How do you grip a surface that is part charged loop and part grease? On this DUF6894 domain-containing protein from Methylobacterium, the site combined a loop rich in acidic residues with nonpolar side chains from a strand and a helix, and the helix carried an arginine as well. A binder had to cover the nonpolar parts while finding partners for the charges it took out of water.

The target sequence: MPRFFIDLHDGTELVRDKDGYDLPSLEAARSQAVKIMTRIAQGLSDRPGRQDYIAAVRDDAGVVRMRFRVSLDAGPVG

The starting binder, a nanobody: EVQLVESGGGLVEAGGSLRLSCVASGLTSDNYVMAWFRQVPGQEREFVSHIRLSSGRTYYADSVKGRFTISRDNAKNAMYLQMNELKPDDTAVYYCAAGRYYFVPMTGPDDYDFWGQGTQVTVSS

Predicted complex (target, then binder):
């Protein structure tokens, strides 16, 4: 079964995935990353400012195959 | 394969202390958060405390702050919950859990991938 790694970054900290996920395809890895990024989005604070998270899906050769971004930029609007 | 085994539950009088242990096997990196949850029959699992393995950073539910202390011993692959000033309301089955960290609060049971079998804690008045 192929293995994929999902690294996460919040602008100051990198959480490198050392364990990986055994997933049958890149499509399954996309779904796993979307699940993670959706959960991150649910936890965003309502405070003003920018919150920005990136996920990078790597295959077992170390090649980044996909990237995801969740952003919240809260500010005044008229 | 990750396996978690809890121990240390028992019967204790109110105001007493108890120390729970969770031994983990199969954790191959520090990318995990380990947590304690508790459950009273007929209710959902309630978050108690967690510890992030990479940093040692801890977090506690308000109901246990100041009374419970979570800690780890990386050499033994173990996590502990020191429970002081126990109250009858602390009576529950306590579960050890582990999940990968991804910048979320890690306070819901759905955030965790691996679970122990639970250990009963009973606090009598």
């Amino acid at each position: 079964m192929p293995r994929f790694f999902i690294d996460l970054h919040d602008g100051t900290e990198l959480v490198r995935d050392k364990d990986g996920y055994d997933l049958p395809s890149l499509e399954a890895a996309r779904s796993q990353a979307v699940k993670i990024m959706t959960r991150i989005a649910q936890g965003l604070s309502d405070r003003p400012g920018r919150q920005d998270y990136i996920a990078a899906v790597r295959d077992d050769a170390g090649v980044v195959r996909m990237r995801f971004r969740v952003s919240l930029d809260a500010g005044p609007v008229g | 394969e990750v396996q978690l085994v809890e121990s240390g539950g028992g019967l204790v009088e109110a105001g007493g202390s108890l120390r729970l242990s969770c031994v983990a096997s199969g954790l191959t990196s520090d990318n995990y958060v380990m947590a304690w949850f508790r459950q009273v029959p007929g209710q959902e699992r309630e978050f108690v405390s967690h510890i992030r393995l990479s940093s040692g950073r801890t977090y506690y539910a308000d109901s246990v702050k100041g009374r419970f202390t979570i800690s780890r011993d990386n050499a033994k692959n173990a996590m502990y919950l020191q429970m002081n000033e126990l109250k009858p309301d602390d009576t529950a089955v306590y579960y050890c859990a582990a999940g990968r960290y991804y910048f979320v609060p890690m306070t819901g049971p759905d955030d965790y991938d691996f679970w122990g079998q639970g250990t009963q804690v009973t606090v009598s008045s």

Numbering runs sequentially along each chain and follows no antibody scheme. All the structures and binding changes here came from computation, and none was observed in an experiment.

At the start, the binder's CDR1 lay along the target's R16 to D19 stretch, and R52 in CDR2 formed a salt bridge with target E13. CDR3 supplied the rest, with R100 at target D17, Y101 through V104 against the more nonpolar surface, and D111 opposite target R39. Each variant carried one swap and was compared with the parent, meaning the best design up to that point.

R100Y sent predicted binding sharply down. In the parent, this CDR3 arginine formed a salt bridge with target D17, donated a hydrogen bond to the backbone of G20 and lay against Y21. With tyrosine there, the complex could not be modelled reliably, so there were no new contacts to inspect. A tyrosine can stack on another ring, but it has no positive charge to offer an aspartate, which was a likely part of the problem.

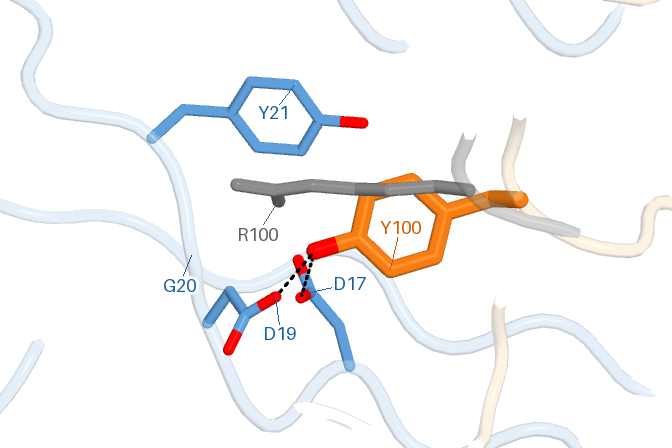
R100Y beside target D17, D19, G20 and Y21, with the old side chain in gray, the new one in orange and target residues in blue. Dashes in these pictures mark polar contacts in a single prediction; the description keeps to bonds found in a majority of the models.

T28H against the parent was roughly a tie in predicted binding. The CDR1 threonine had hydrogen-bonded to target D19, whereas the histidine only grazed that residue. Giving up the bond at so little cost suggested that it was a minor contribution, perhaps because other CDR1 residues also engaged D19. The parent kept its threonine.

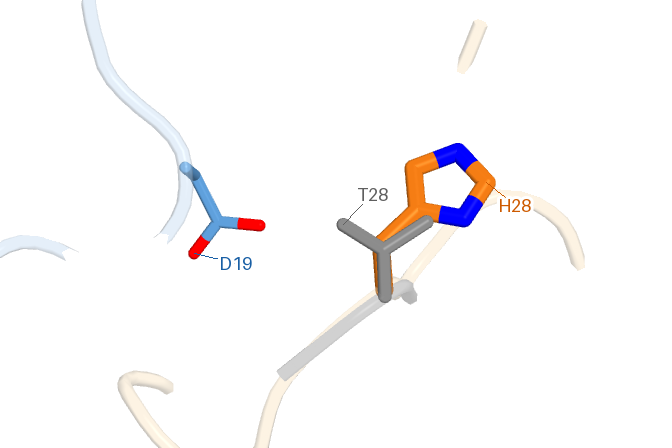
T28H next to target D19.

With the parent as baseline, F103R lowered predicted affinity drastically. F103 in CDR3 had the broadest footprint of any binder residue, touching target L8, H9 and Y53 on the strands and D10, E13 and V15 in the loop. The arginine variant had no trustworthy docked structure. The two acids might have looked inviting for a cation, but the ring was also covering leucine, valine and tyrosine, and a flexible, charged side chain was probably a poor replacement there.

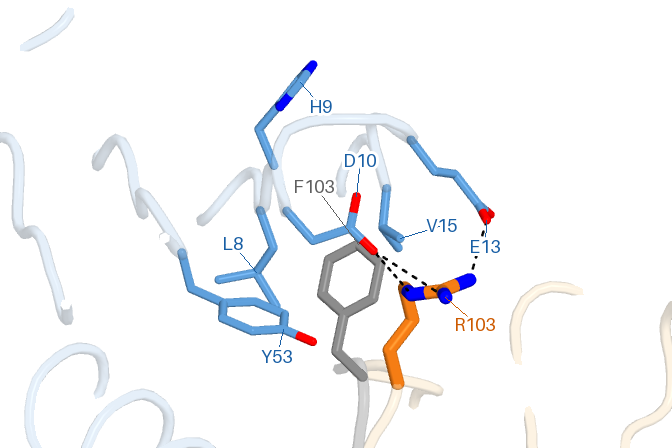
F103R among target L8, H9, D10, E13, V15 and Y53.

For Y32V, the computation gave weaker binding. The CDR1 tyrosine had rested against target D19, and the shorter valine made no lasting contact with the target. Elsewhere, binder S29 lost its contact with target K18, while binder R100 gained a hydrogen bond to Y21, which evidently did not make up the difference. The ring may have both covered D19 and helped hold CDR1 in place. The swap was dropped.

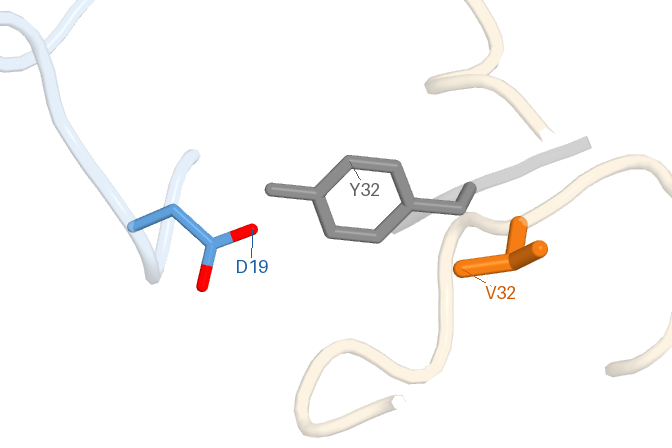
Y32V next to target D19.

Y102T left the binder's predicted hold about as it was. The CDR3 tyrosine had sat against target L8 on a strand and I36 on the helix, and threonine still reached both. A much smaller side chain doing the same job implied that the aromatic ring was dispensable here. With nothing gained, the parent stayed as it was.

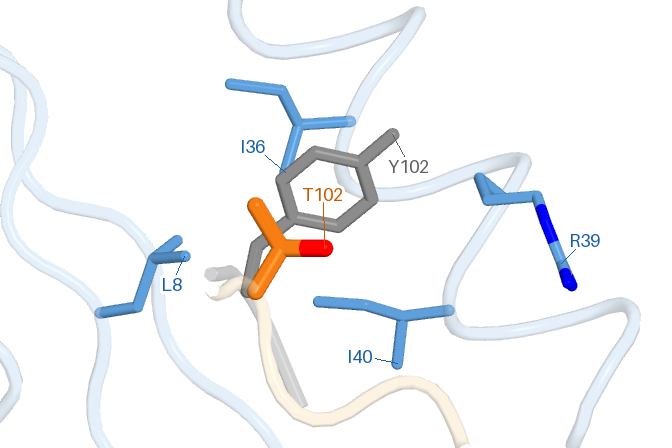
Y102T with target L8, I36, R39 and I40.

Y102K made predicted binding stronger, and this variant became the parent. The lysine kept the contact with target I36, gave up L8 and lay against R39 instead. Its methylene chain could plausibly cover an isoleucine while the amino group stayed in water, which fitted the threonine result: some nonpolar surface seemed to be enough at this position. The contacts did not really explain the gain, though, since lysine and arginine carry the same charge and no new salt bridge appeared.

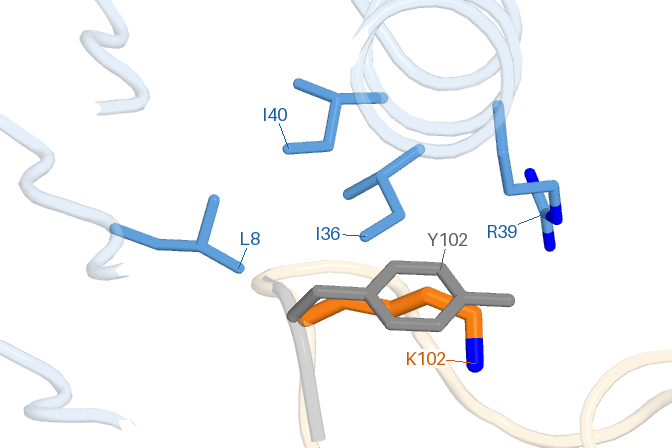
Y102K with target L8, I36, R39 and I40.

D111K, made on the new K102 parent, brought predicted binding steeply down. D111 in CDR3 had formed a salt bridge with R39 on the target helix, and the variant could not be placed on the target with any confidence. The swap removed an attraction and put a like charge in its place, so this result alone could not say which mattered more.

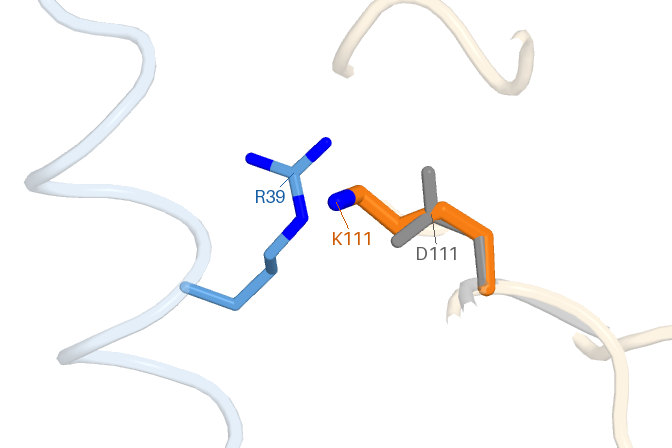
D111K, laid onto the earlier design's pose, with target R39.

D111G versus the parent came out heavily in the parent's favor in the prediction. Again no dependable complex emerged. Glycine removed the carboxylate that had paired with target R39 without adding a positive charge, so repulsion was not needed to explain a large loss. Glycine also loosens a backbone, however, and a floppier CDR3 could have contributed.

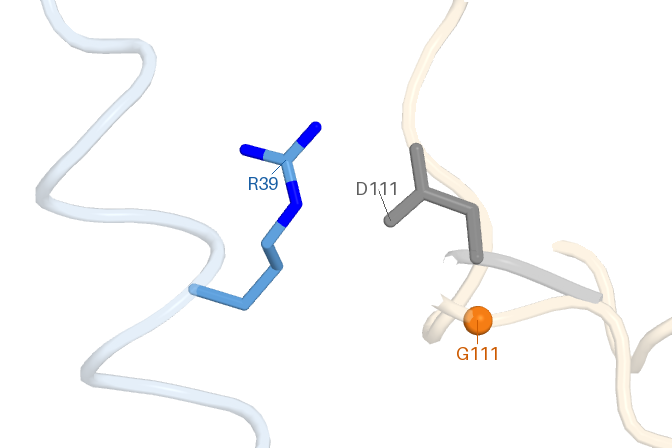
D111G, laid onto the earlier design's pose, with target R39.

Measured against the parent in the model, N31Q raised affinity, and it was carried forward alongside K102. The CDR1 asparagine had made a hydrogen bond to the backbone of target R16. Glutamine traded that for hydrogen bonds to D17 and to the backbone of K18 and D19, and it also nestled against D17 and D19. The extra methylene apparently let the same amide reach a better-furnished part of the loop.

Meanwhile, binder K102 lost its contact with target R39. The design improved regardless, which was another reason not to credit that contact for the earlier gain.

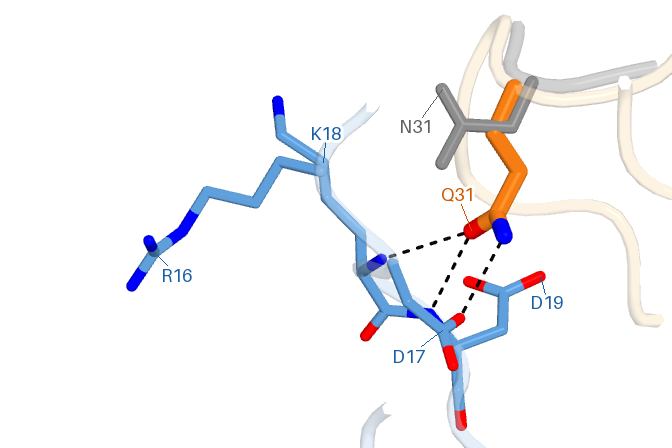
N31Q along target R16, D17, K18 and D19.

The computed result for R100W, on the parent now carrying Q31 and K102, was much weaker binding. No credible pose was found to replace the one in which arginine engaged target D17, G20 and Y21. Tryptophan offered a broad flat face and an NH donor but no charge. As with tyrosine, aromatic surface seemed unable to substitute for the ion pair.

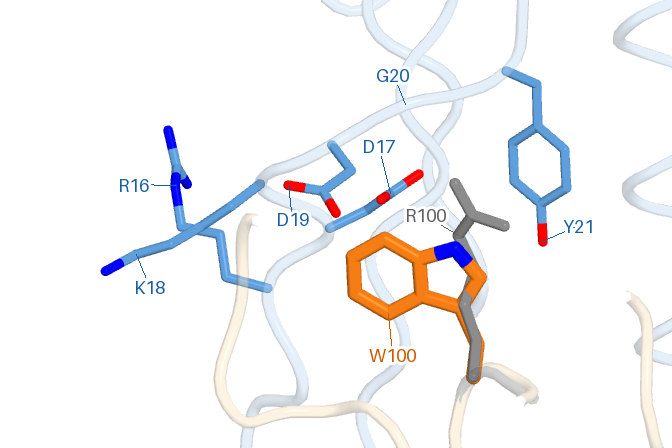
R100W, laid onto the earlier design's pose, with the target loop from R16 to Y21.

F103N left the predicted grip far looser, and the binding geometry could not be pinned down. Asparagine is small and polar, so it presumably could not cover target L8, V15 and Y53 as the phenyl ring had. With a long charged residue and a short neutral one both costly, the simplest reading was that this spot needed hydrophobic bulk.

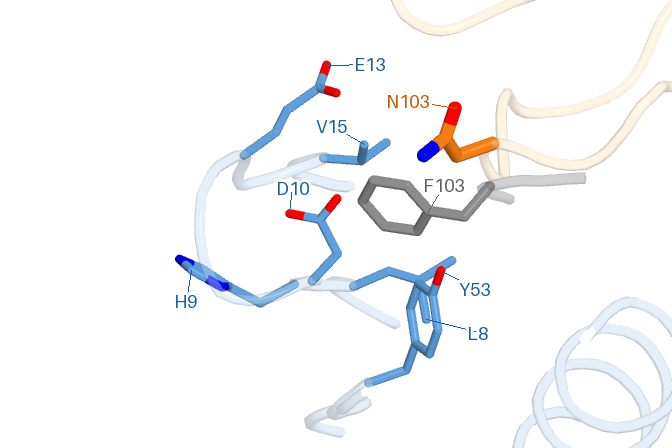
F103N, laid onto the earlier design's pose, among target L8, H9, D10, E13, V15 and Y53.

D111N made predicted binding much weaker, again without a reliable structure. This was a cleaner test than lysine or glycine, because asparagine has nearly the size and shape of aspartate and can still form hydrogen bonds. What it lacks is the negative charge, which pointed to the salt bridge with target R39 as the important feature.

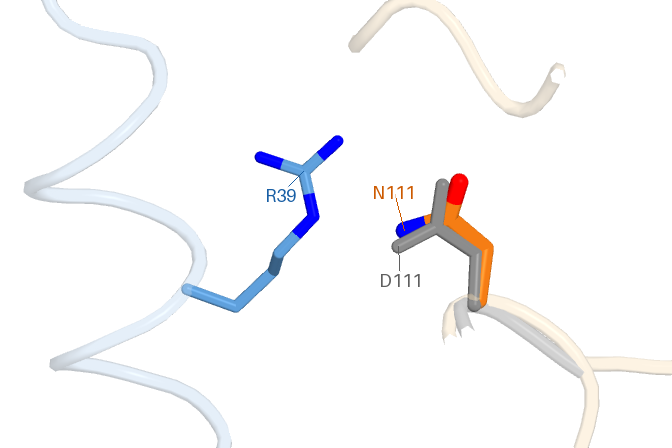
D111N, laid onto the earlier design's pose, with target R39.

With D113A, predicted binding dropped a long way, and the model settled on no convincing complex. Yet D113, near the end of CDR3, had no persistent contact with the target in the parent, so the interface contacts did not explain the result. An aspartate at the base of CDR3 can help organize the loop, and such an indirect role was possible here, though unproven.

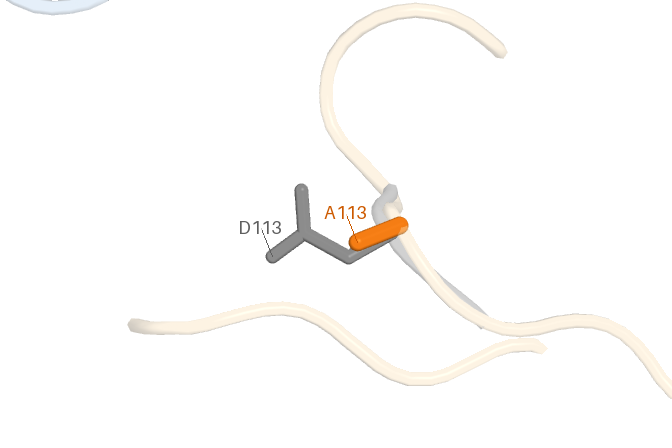
D113A, laid onto the earlier design's pose, with no target residue close enough to be drawn.

Between R100D and the parent, the predicted advantage went to the parent by a wide margin. The variant's placement was too uncertain to read contacts from. Aspartate was probably too short to reach target G20 and Y21 as arginine had, and it brought a negative charge toward D17 and D19. Since the neutral aromatics had also fared badly, losing the arginine may have been enough even without that repulsion.

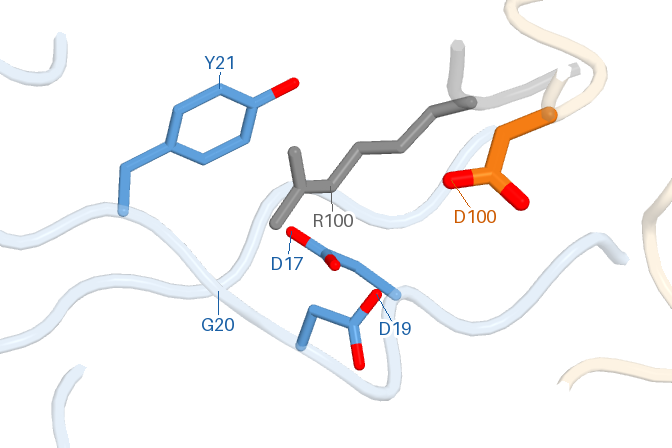
R100D beside target D17, D19, G20 and Y21.

Relative to the parent, D111Q cut predicted affinity severely and yielded no well-defined complex. Glutamine offered more reach than asparagine, but it was still a neutral amide facing target R39. Every replacement tried here had removed the carboxylate and every one had been costly, consistent with a need for the charge itself.

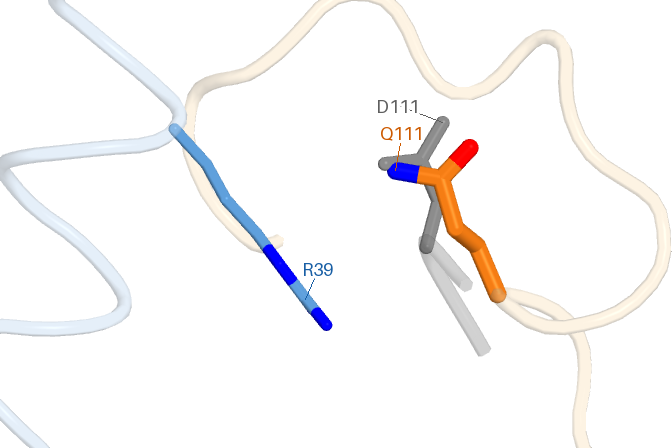
D111Q with target R39.

R100Q was computed to bind much more weakly, although this variant did give a readable structure. Glutamine hydrogen-bonded to target D17 and the backbone of K18, in place of arginine's salt bridge and its contacts with G20 and Y21. Binder Q31 lost its own contacts with D17 and its bond to the K18 backbone, touching V15 instead, while binder K102 regained L8.

The two glutamines thus appeared to compete for the same partners. As with the other swaps at position 100, the positive charge was gone, and neutral hydrogen bonds did not seem to compensate. The parent kept R100.

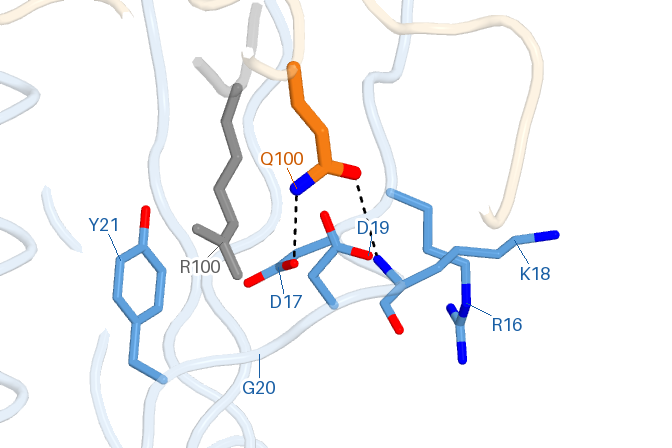
R100Q with the target loop from R16 to Y21.

The best design overall was therefore N31Q/Y102K. It was predicted to bind far better than the starting nanobody, with moderate confidence in the modelled interface.

Its sequence: EVQLVESGGGLVEAGGSLRLSCVASGLTSDQYVMAWFRQVPGQEREFVSHIRLSSGRTYYADSVKGRFTISRDNAKNAMYLQMNELKPDDTAVYYCAAGRYKFVPMTGPDDYDFWGQGTQVTVSS

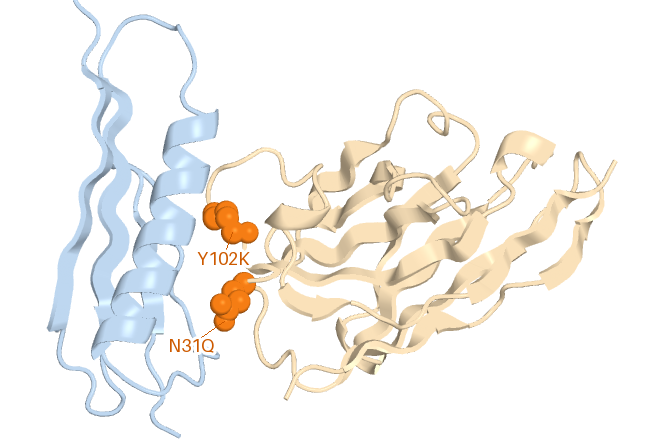
The whole final complex, with the target in pale blue, the binder in pale orange and the side chains changed by N31Q/Y102K as orange spheres.

For this target, the predictions favored a hydrophobic anchor supported by two ion pairs. On the binder, that meant phenylalanine at 103 over target L8, V15 and Y53, arginine at 100 for target D17 and the adjoining G20 and Y21, and aspartate at 111 for target R39. Along the target's D17 to D19 stretch, they favored the longer amide of glutamine at binder position 31 and tyrosine over valine at 32.

There was more latitude at binder position 28, where histidine matched threonine, and at 102, where the ring was unnecessary and lysine did best against target I36. Binder R52, Y101 and V104 contacted target E13, V15 and the helix respectively, but were never varied, so their importance remained untested. The swaps to avoid, by these predictions, were those that neutralized or reversed the charge at 100 or 111, put a polar residue at 103, or removed D113 just because it sat clear of the target.